Designing a minibinder for a Flavobacteriales sulfotransferase family protein

The site on this sulfotransferase family protein from a Flavobacteriales bacterium is mostly helical, with lysines and arginines mixed among aromatic and aliphatic side chains. The chemical problem is to cover greasy surface without stranding the neighboring charges away from water. All structures and binding effects here are predicted by a model, and none is measured in a laboratory.

Target sequence: MDTDIMSTKPTKVFCIGFMKTGTTTMNSALTILGYRVSHRSWRLLPAIMKGDWNSVANHAEAWDALEDNPIPLIFKELDQLFPNSKFILTKRDPEKWYQSVSYHIGRLRSPMHEWVFGKGKGLPIEDKDHTIEVFNQHTESVLTYFKERPQDLLVLDVTTDSNWKTICDFLGVSTPSVPFPHSNRSKFEQSKISRPKQKFKFIKKQVFNPMKIGYYSLMGYLPTPETRIKS

Starting binder, 88 residues: DDDDDDDLTDEDLRLLRRVRRAFLDAARENEEIREEIGPFLGMVDDDDDDDDDEIIFESYLSLLRKAGLSPEDLRRVRRILRRFFGAA

Modelled complex:
Amino acid sequence: MDTDIMSTKPTKVFCIGFMKTGTTTMNSALTILGYRVSHRSWRLLPAIMKGDWNSVANHAEAWDALEDNPIPLIFKELDQLFPNSKFILTKRDPEKWYQSVSYHIGRLRSPMHEWVFGKGKGLPIEDKDHTIEVFNQHTESVLTYFKERPQDLLVLDVTTDSNWKTICDFLGVSTPSVPFPHSNRSKFEQSKISRPKQKFKFIKKQVFNPMKIGYYSLMGYLPTPETRIKS
Amino acid sequence: DDDDDDDLTDEDLRLLRRVRRAFLDAARENEEIREEIGPFLGMVDDDDDDDDDEIIFESYLSLLRKAGLSPEDLRRVRRILRRFFGAA
Repeated sequence: MDTDIMSTKPTKVFCIGFMKTGTTTMNSALTILGYRVSHRSWRLLPAIMKGDWNSVANHAEAWDALEDNPIPLIFKELDQLFPNSKFILTKRDPEKWYQSVSYHIGRLRSPMHEWVFGKGKGLPIEDKDHTIEVFNQHTESVLTYFKERPQDLLVLDVTTDSNWKTICDFLGVSTPSVPFPHSNRSKFEQSKISRPKQKFKFIKKQVFNPMKIGYYSLMGYLPTPETRIKS
Repeated sequence: DDDDDDDLTDEDLRLLRRVRRAFLDAARENEEIREEIGPFLGMVDDDDDDDDDEIIFESYLSLLRKAGLSPEDLRRVRRILRRFFGAA
């Protein structure tokens, strides 16, 4: 008989599905369940590239749940840093995912997407086969890693499997009285009232993203495309 | 109708590519410049709050000056930044 666990902290959760696999729905669901969900995981990328796992752990300690790039691709490191955590892999049909992610990323290169897909591969529209292979290899890597630990991983198709019972049973929490959320739309469509601000931020990225990519490439921080299709 | 004249022109893009190339060449040759880039890039954020734009602009121009860009190119870059990002 274990001693009573008096902690009010929820079990830490890492959402490790790629963007455009239902991550907005999962954000909403976890927020309704009372999780403090990280909104700034992208700021971890420099620390990850330098191997500064102390900074990563300090950031992750402050949140009950983390999601979005770069979280999916560091799930092994996060498992080691937080051994009692649970992981949720949202999945999607690879062809439908590719259509969604290529539309979302468009023609704007970013250091994050160069890191996710490999140097020179940060625009999905330029190499569909590679982009899908990175997606499939990530899925394979996650399933292989958790093969002997099924209680630590929930694999979820948001369009067919998402409901409060599935998620709450996995997390060991009570089902809320509100309906399960729906969120399949682009954030830009939902924030049209900020259109001029979004255009200036887009132009800011056009100015600085190539500088960031060039610098990270110079420092050897960007993986080759081959490393993203080999576990 | 407020966004038609606010795009980067082809000439702007060519300048920015040349500036980037010169900057990265200087960083390759100069460890001091290379060490200053990391902190600067930490200030340039996708998060879109933009409270720091004036600081970011001046830090970028300072780095470009240290990288050896001409006063003429610095003025052209400053004009682009002022056009799209305001007070600086």

Every mutation is in the binder, and each round is compared with the parent sequence, meaning the best design so far.

1. L16→F changes a helix 2 leucine that grazes target V207, and D45→N a loop aspartate paired with target R43. The pair comes out ahead in the prediction and is kept. F16 packs against V207, while N45 trades the salt bridge for contact with target W42. Fuller packing may explain the gain, though neither mutation is isolated.

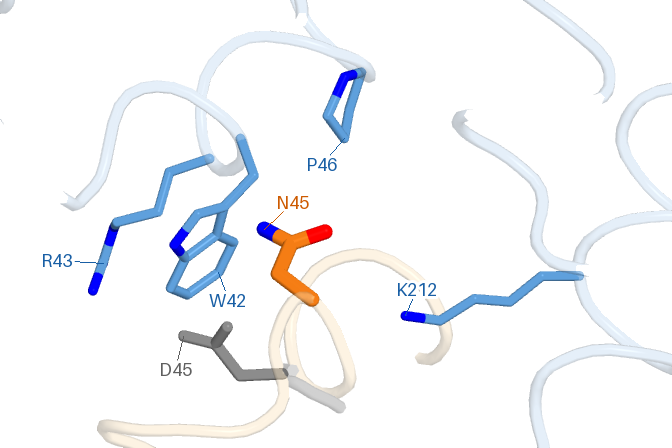
D45→N near target W42, R43, P46 and K212, with the old side chain gray, the new one orange and target residues blue. Dashes in these pictures mark polar contacts in a single prediction; only those that persist from model to model count as bonds in the text.

2. G42→D replaces a helix 3 glycine with no steady contact, and D48→E lengthens a loop residue that brushes target W42 and K201. The predicted effect is positive, so both carry forward. D42 meets target P46, pairs with K50 and hydrogen-bonds to Y216, while E48 reaches target R40 and R43. Both carboxylates seem well placed for this basic patch.

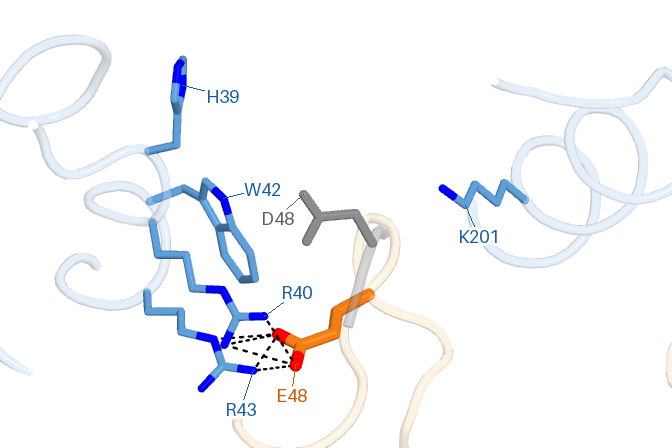
D48→E beside target H39, R40, W42, R43 and K201.

3. D46→A alters a loop residue resting on target K205, Y60→L a helix 4 tyrosine covering target V207, F208 and M211, and L81→M a helix 5 residue without steady contact. This variant scores above the parent sequence and replaces it. A46 touches target K204 and K205, L60 retains F208 and M211, and M81 just reaches V207. These nonpolar side chains may fit more comfortably, but the contacts single out no cause.

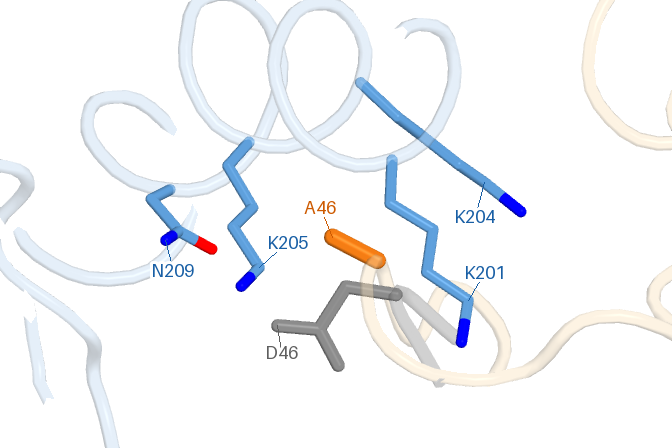
D46→A among target K201, K204, K205 and N209.

4. D4→Y, R28→V and L60→V change residues that respectively graze target K199, lie on L218, and pack against F208 and M211. The set is computed to be unfavorable and is dropped. Y4 finds no steady partner, V28 still touches L218, and V60 loses M211. Valine may be too short at 60, and its branching suits helices poorly.

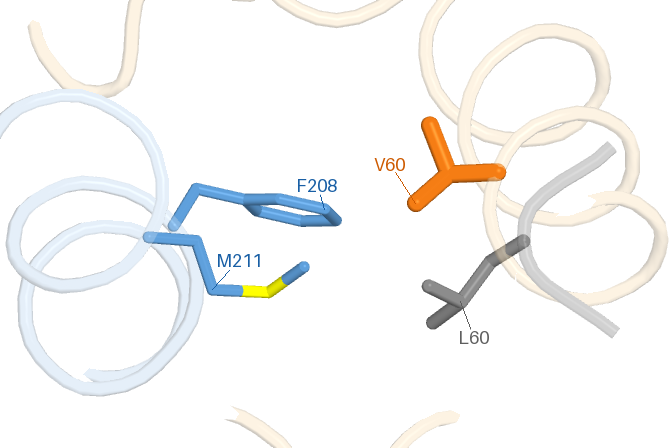
L60→V next to target F208 and M211.

5. R34→A trims a helix 3 arginine that packs on target Y215 and M219 and makes a backbone hydrogen bond with Y215. G86→P changes a loop glycine with no steady contact. The prediction is about level, and the parent sequence stays. A34 only skims Y215, while P86 gains target F200, so a loss and a gain may cancel.

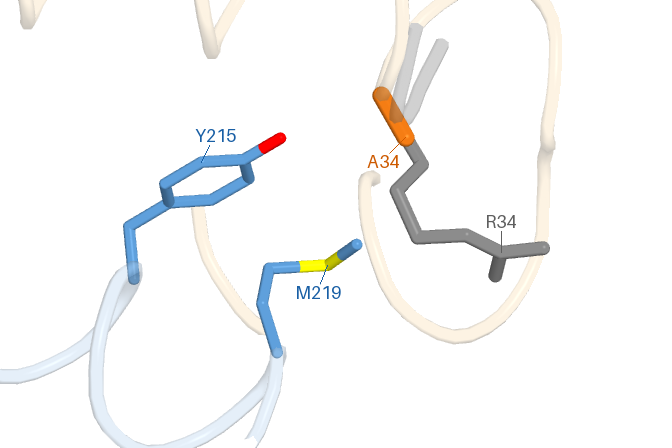
R34→A by target Y215 and M219.

6. T9→S changes a loop residue with no steady contact, D53→F removes a helix 4 salt bridge to target K204, and F85→R replaces a ring lying on target I203 and K204. Together they come out ahead in the prediction and are adopted. F53 packs on target F200, S9 and R85 have no steady partners, and binder A87 picks up target P196. The new aromatic pairing plausibly outweighs the losses.

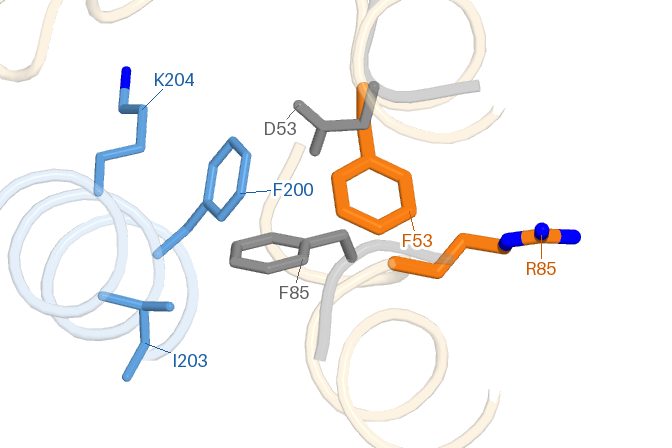
F85→R and D53→F around target F200, I203 and K204.

7. D5→M alters a helix 1 residue without steady contact, and F23→N a helix 2 ring on target M211. The predicted effect is strongly negative, and both are discarded. M5 finds no partner and N23 still touches M211, but the binder shifts, and its L24 and A27 leave target Y215. A small polar amide is probably a poor substitute for the ring in this greasy spot.

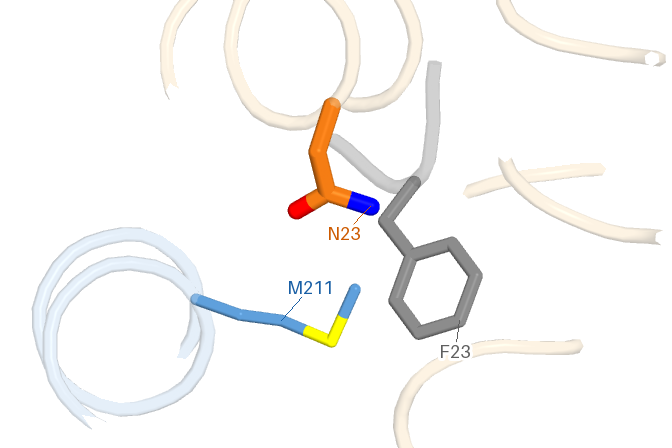
F23→N against target M211.

8. F16→Y adds a hydroxyl to the ring on target V207, and A88→H enlarges the last residue, which brushes target K197. The variant scores far below the parent sequence and is set aside. Y16 hydrogen-bonds to the backbone of target V207 and M211 and adds packing, H88 skims target F200, and binder E48 loses target R43. Burying a hydroxyl may be costly, but the contacts do not clearly explain so large a drop.

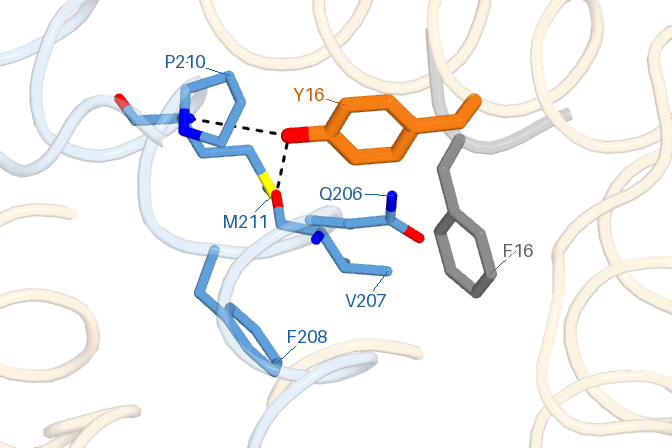
F16→Y among target Q206, V207, F208, P210 and M211.

9. F40→L changes a helix 3 ring on target F208. V44→L changes a loop residue that touches target K204 and F208 and has a backbone hydrogen bond with K212. The computed result is essentially unchanged, so neither is kept. L40 loses contact, L44 retains F208 and K212, and binder F53 extends to K204 and F208, perhaps compensating.

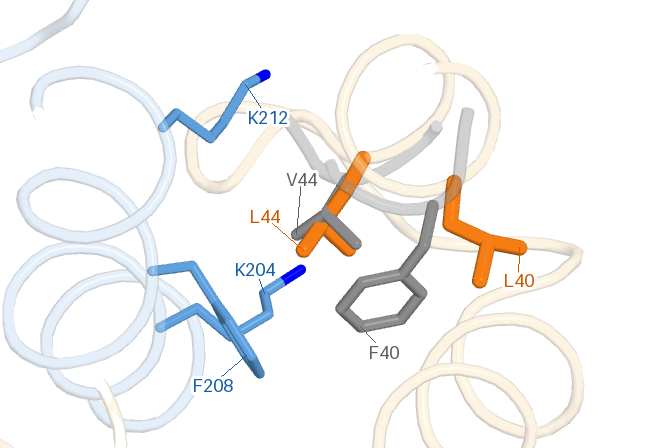
V44→L and F40→L near target K204, F208 and K212.

10. F16→V and F40→L shrink the rings on target V207 and F208, while N45→L replaces a residue that touches target W42 and makes a backbone hydrogen bond with K204. The prediction shows no clear difference, and the parent sequence stands. The binder shifts: V16 keeps V207, L40 has no steady partner, and L45 settles on target P46, P111 and K212. That new packing may offset the smaller side chains.

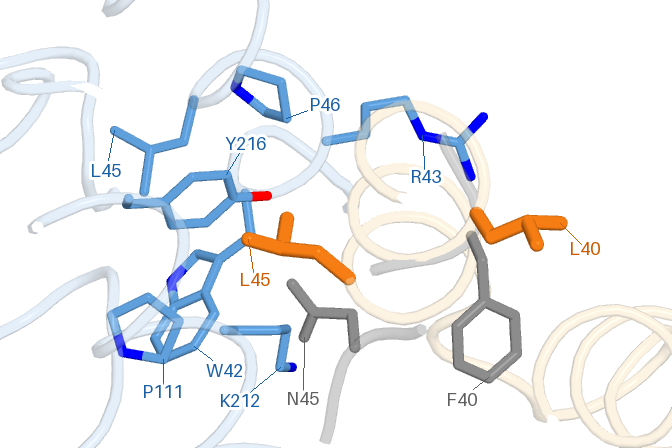
N45→L and F40→L with target W42, R43, L45, P46, P111, K212 and Y216.

11. F16→R and R28→D put new charges at helix 2 positions that pack on target V207 and L218. This pair comes out behind in the prediction and is dropped. R16 gives up V207 for a hydrogen bond to target Q206, D28 stays on L218, and the shifted binder loses packing at target I203, M211 and Y215. A charge at 16 probably suits this nonpolar surface poorly, though D28 may contribute.

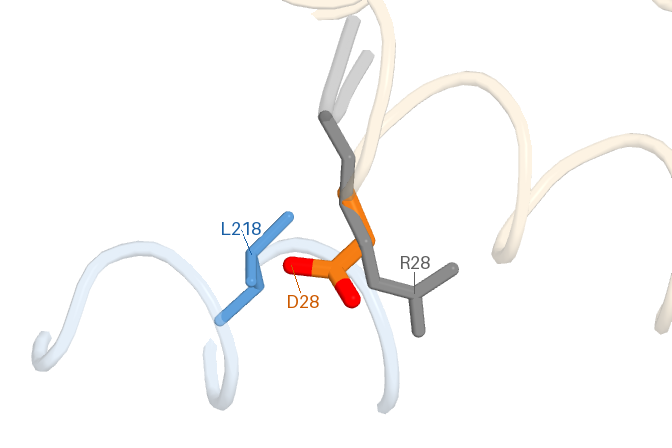
R28→D beside target L218.

12. L8→P changes a loop leucine on target I203 and Q206, and R34→A again trims the arginine on target Y215 and M219. The combination is computed to be unfavorable and is not kept. P8 touches target F202 and I203, while A34 retains only the backbone hydrogen bond. Proline may constrain this loop awkwardly, or the packing lost at 34 may go uncompensated this time.

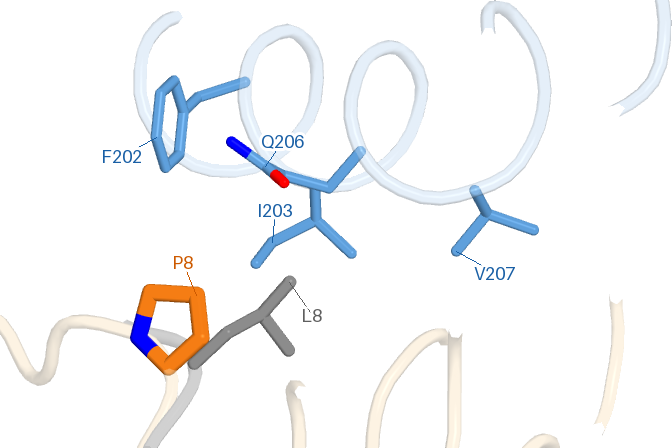
L8→P near target F202, I203, Q206 and V207.

13. D5→F changes a residue with no steady contact. L41→F enlarges a helix 3 leucine that packs on target M211, K212 and Y215 and has a backbone hydrogen bond with K212. The predicted effect is negative, so the parent sequence remains. F5 reaches target K199, and F41 keeps the packing partners but loses the hydrogen bond. Binder L24, A27 and R34 all lose packing on Y215, suggesting that the larger ring crowds them out.

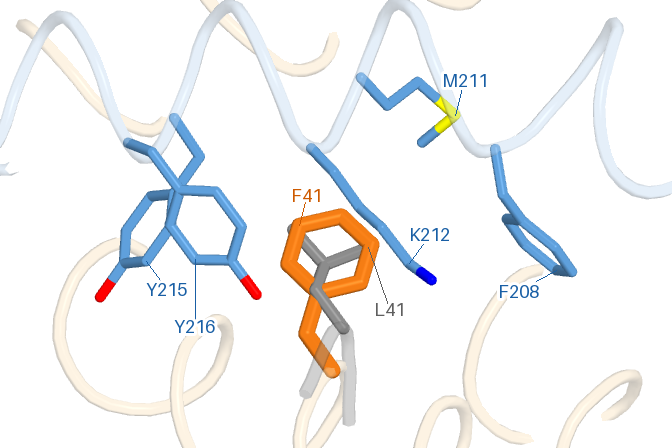
L41→F amid target F208, M211, K212, Y215 and Y216.

14. R34→E reverses the charge beside target Y215 and M219, F40→L shrinks the ring on target F208, and E48→R reverses a charge paired with target R43. The variant falls far behind in the prediction and is discarded. E34 barely reaches its partners, L40 has none, and R48 loses the salt bridge, lying on target W42 instead. F40→L appears in two level rounds, so suspicion falls on the reversals, especially an arginine placed near target R40 and R43.

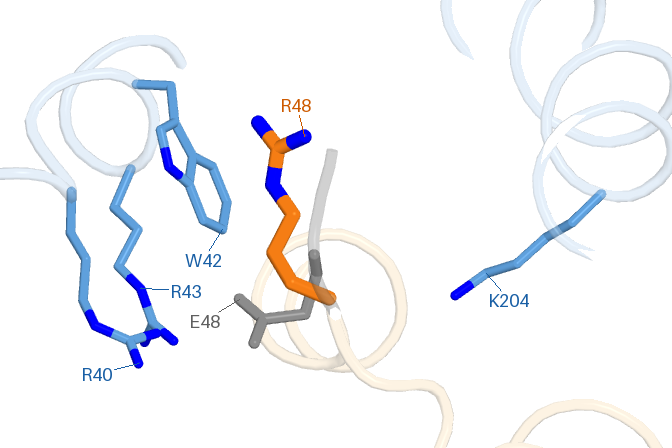
E48→R near target R40, W42, R43 and K204.

15. I37→S changes a helix 3 residue on target Y215, and G86→P a glycine that now grazes target P196. The pair scores above the parent sequence and is kept. S37 still touches Y215, binder F23 gains that ring as A27 and R34 stop packing on it, and P86 rests on target P196 and F200. Proline may steady the tail while serine lets its neighbors repack, but their shares are unknown.

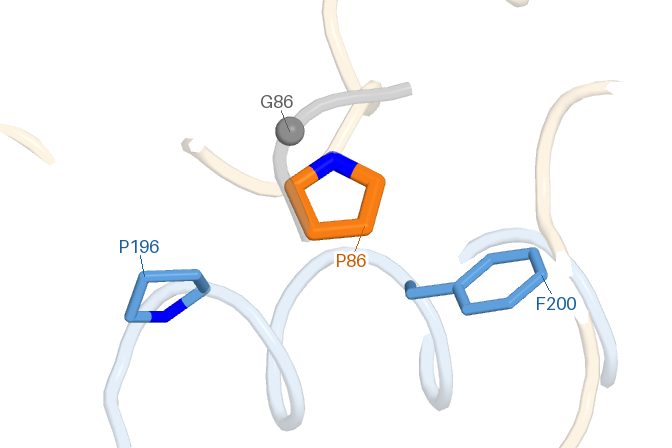
G86→P against target P196 and F200.

The design from round 15 is the best overall, scoring far above the start with a confidently predicted interface.

Final binder: DDDDDDDLSDEDLRLFRRVRRAFLDAARENEEIREESGPFLDMVNADEDDDDFEIIFESLLSLLRKAGLSPEDLRRVRRIMRRFRPAA

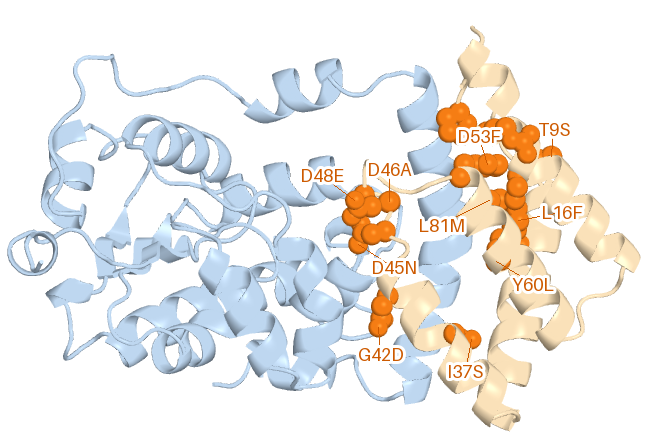
The final complex, with the target pale blue, the binder pale orange and side chains that differ from the start as orange spheres.

The predictions favor nonpolar cover along the target helix that carries F200, I203, V207, F208, M211 and Y215. On the binder, that means phenylalanine at 23, leucine at 41 and 60, and a hydrocarbon side chain at 16, preferably phenylalanine, although valine is tolerated in one combination. Binder F53 and P86 extend the cover to target F200 and P196, while position 40 seems more forgiving. Beside this strip, the predictions favor acids, with binder D42 facing target K50 and binder E48 facing target R40 and R43.

The changes to avoid are polar or charged groups at binder 16 and 23, extra bulk at 41, a shorter side chain at 60, proline at 8 and positive charge at 48. Each comes from a round with several mutations, so these are inferences about predicted binding.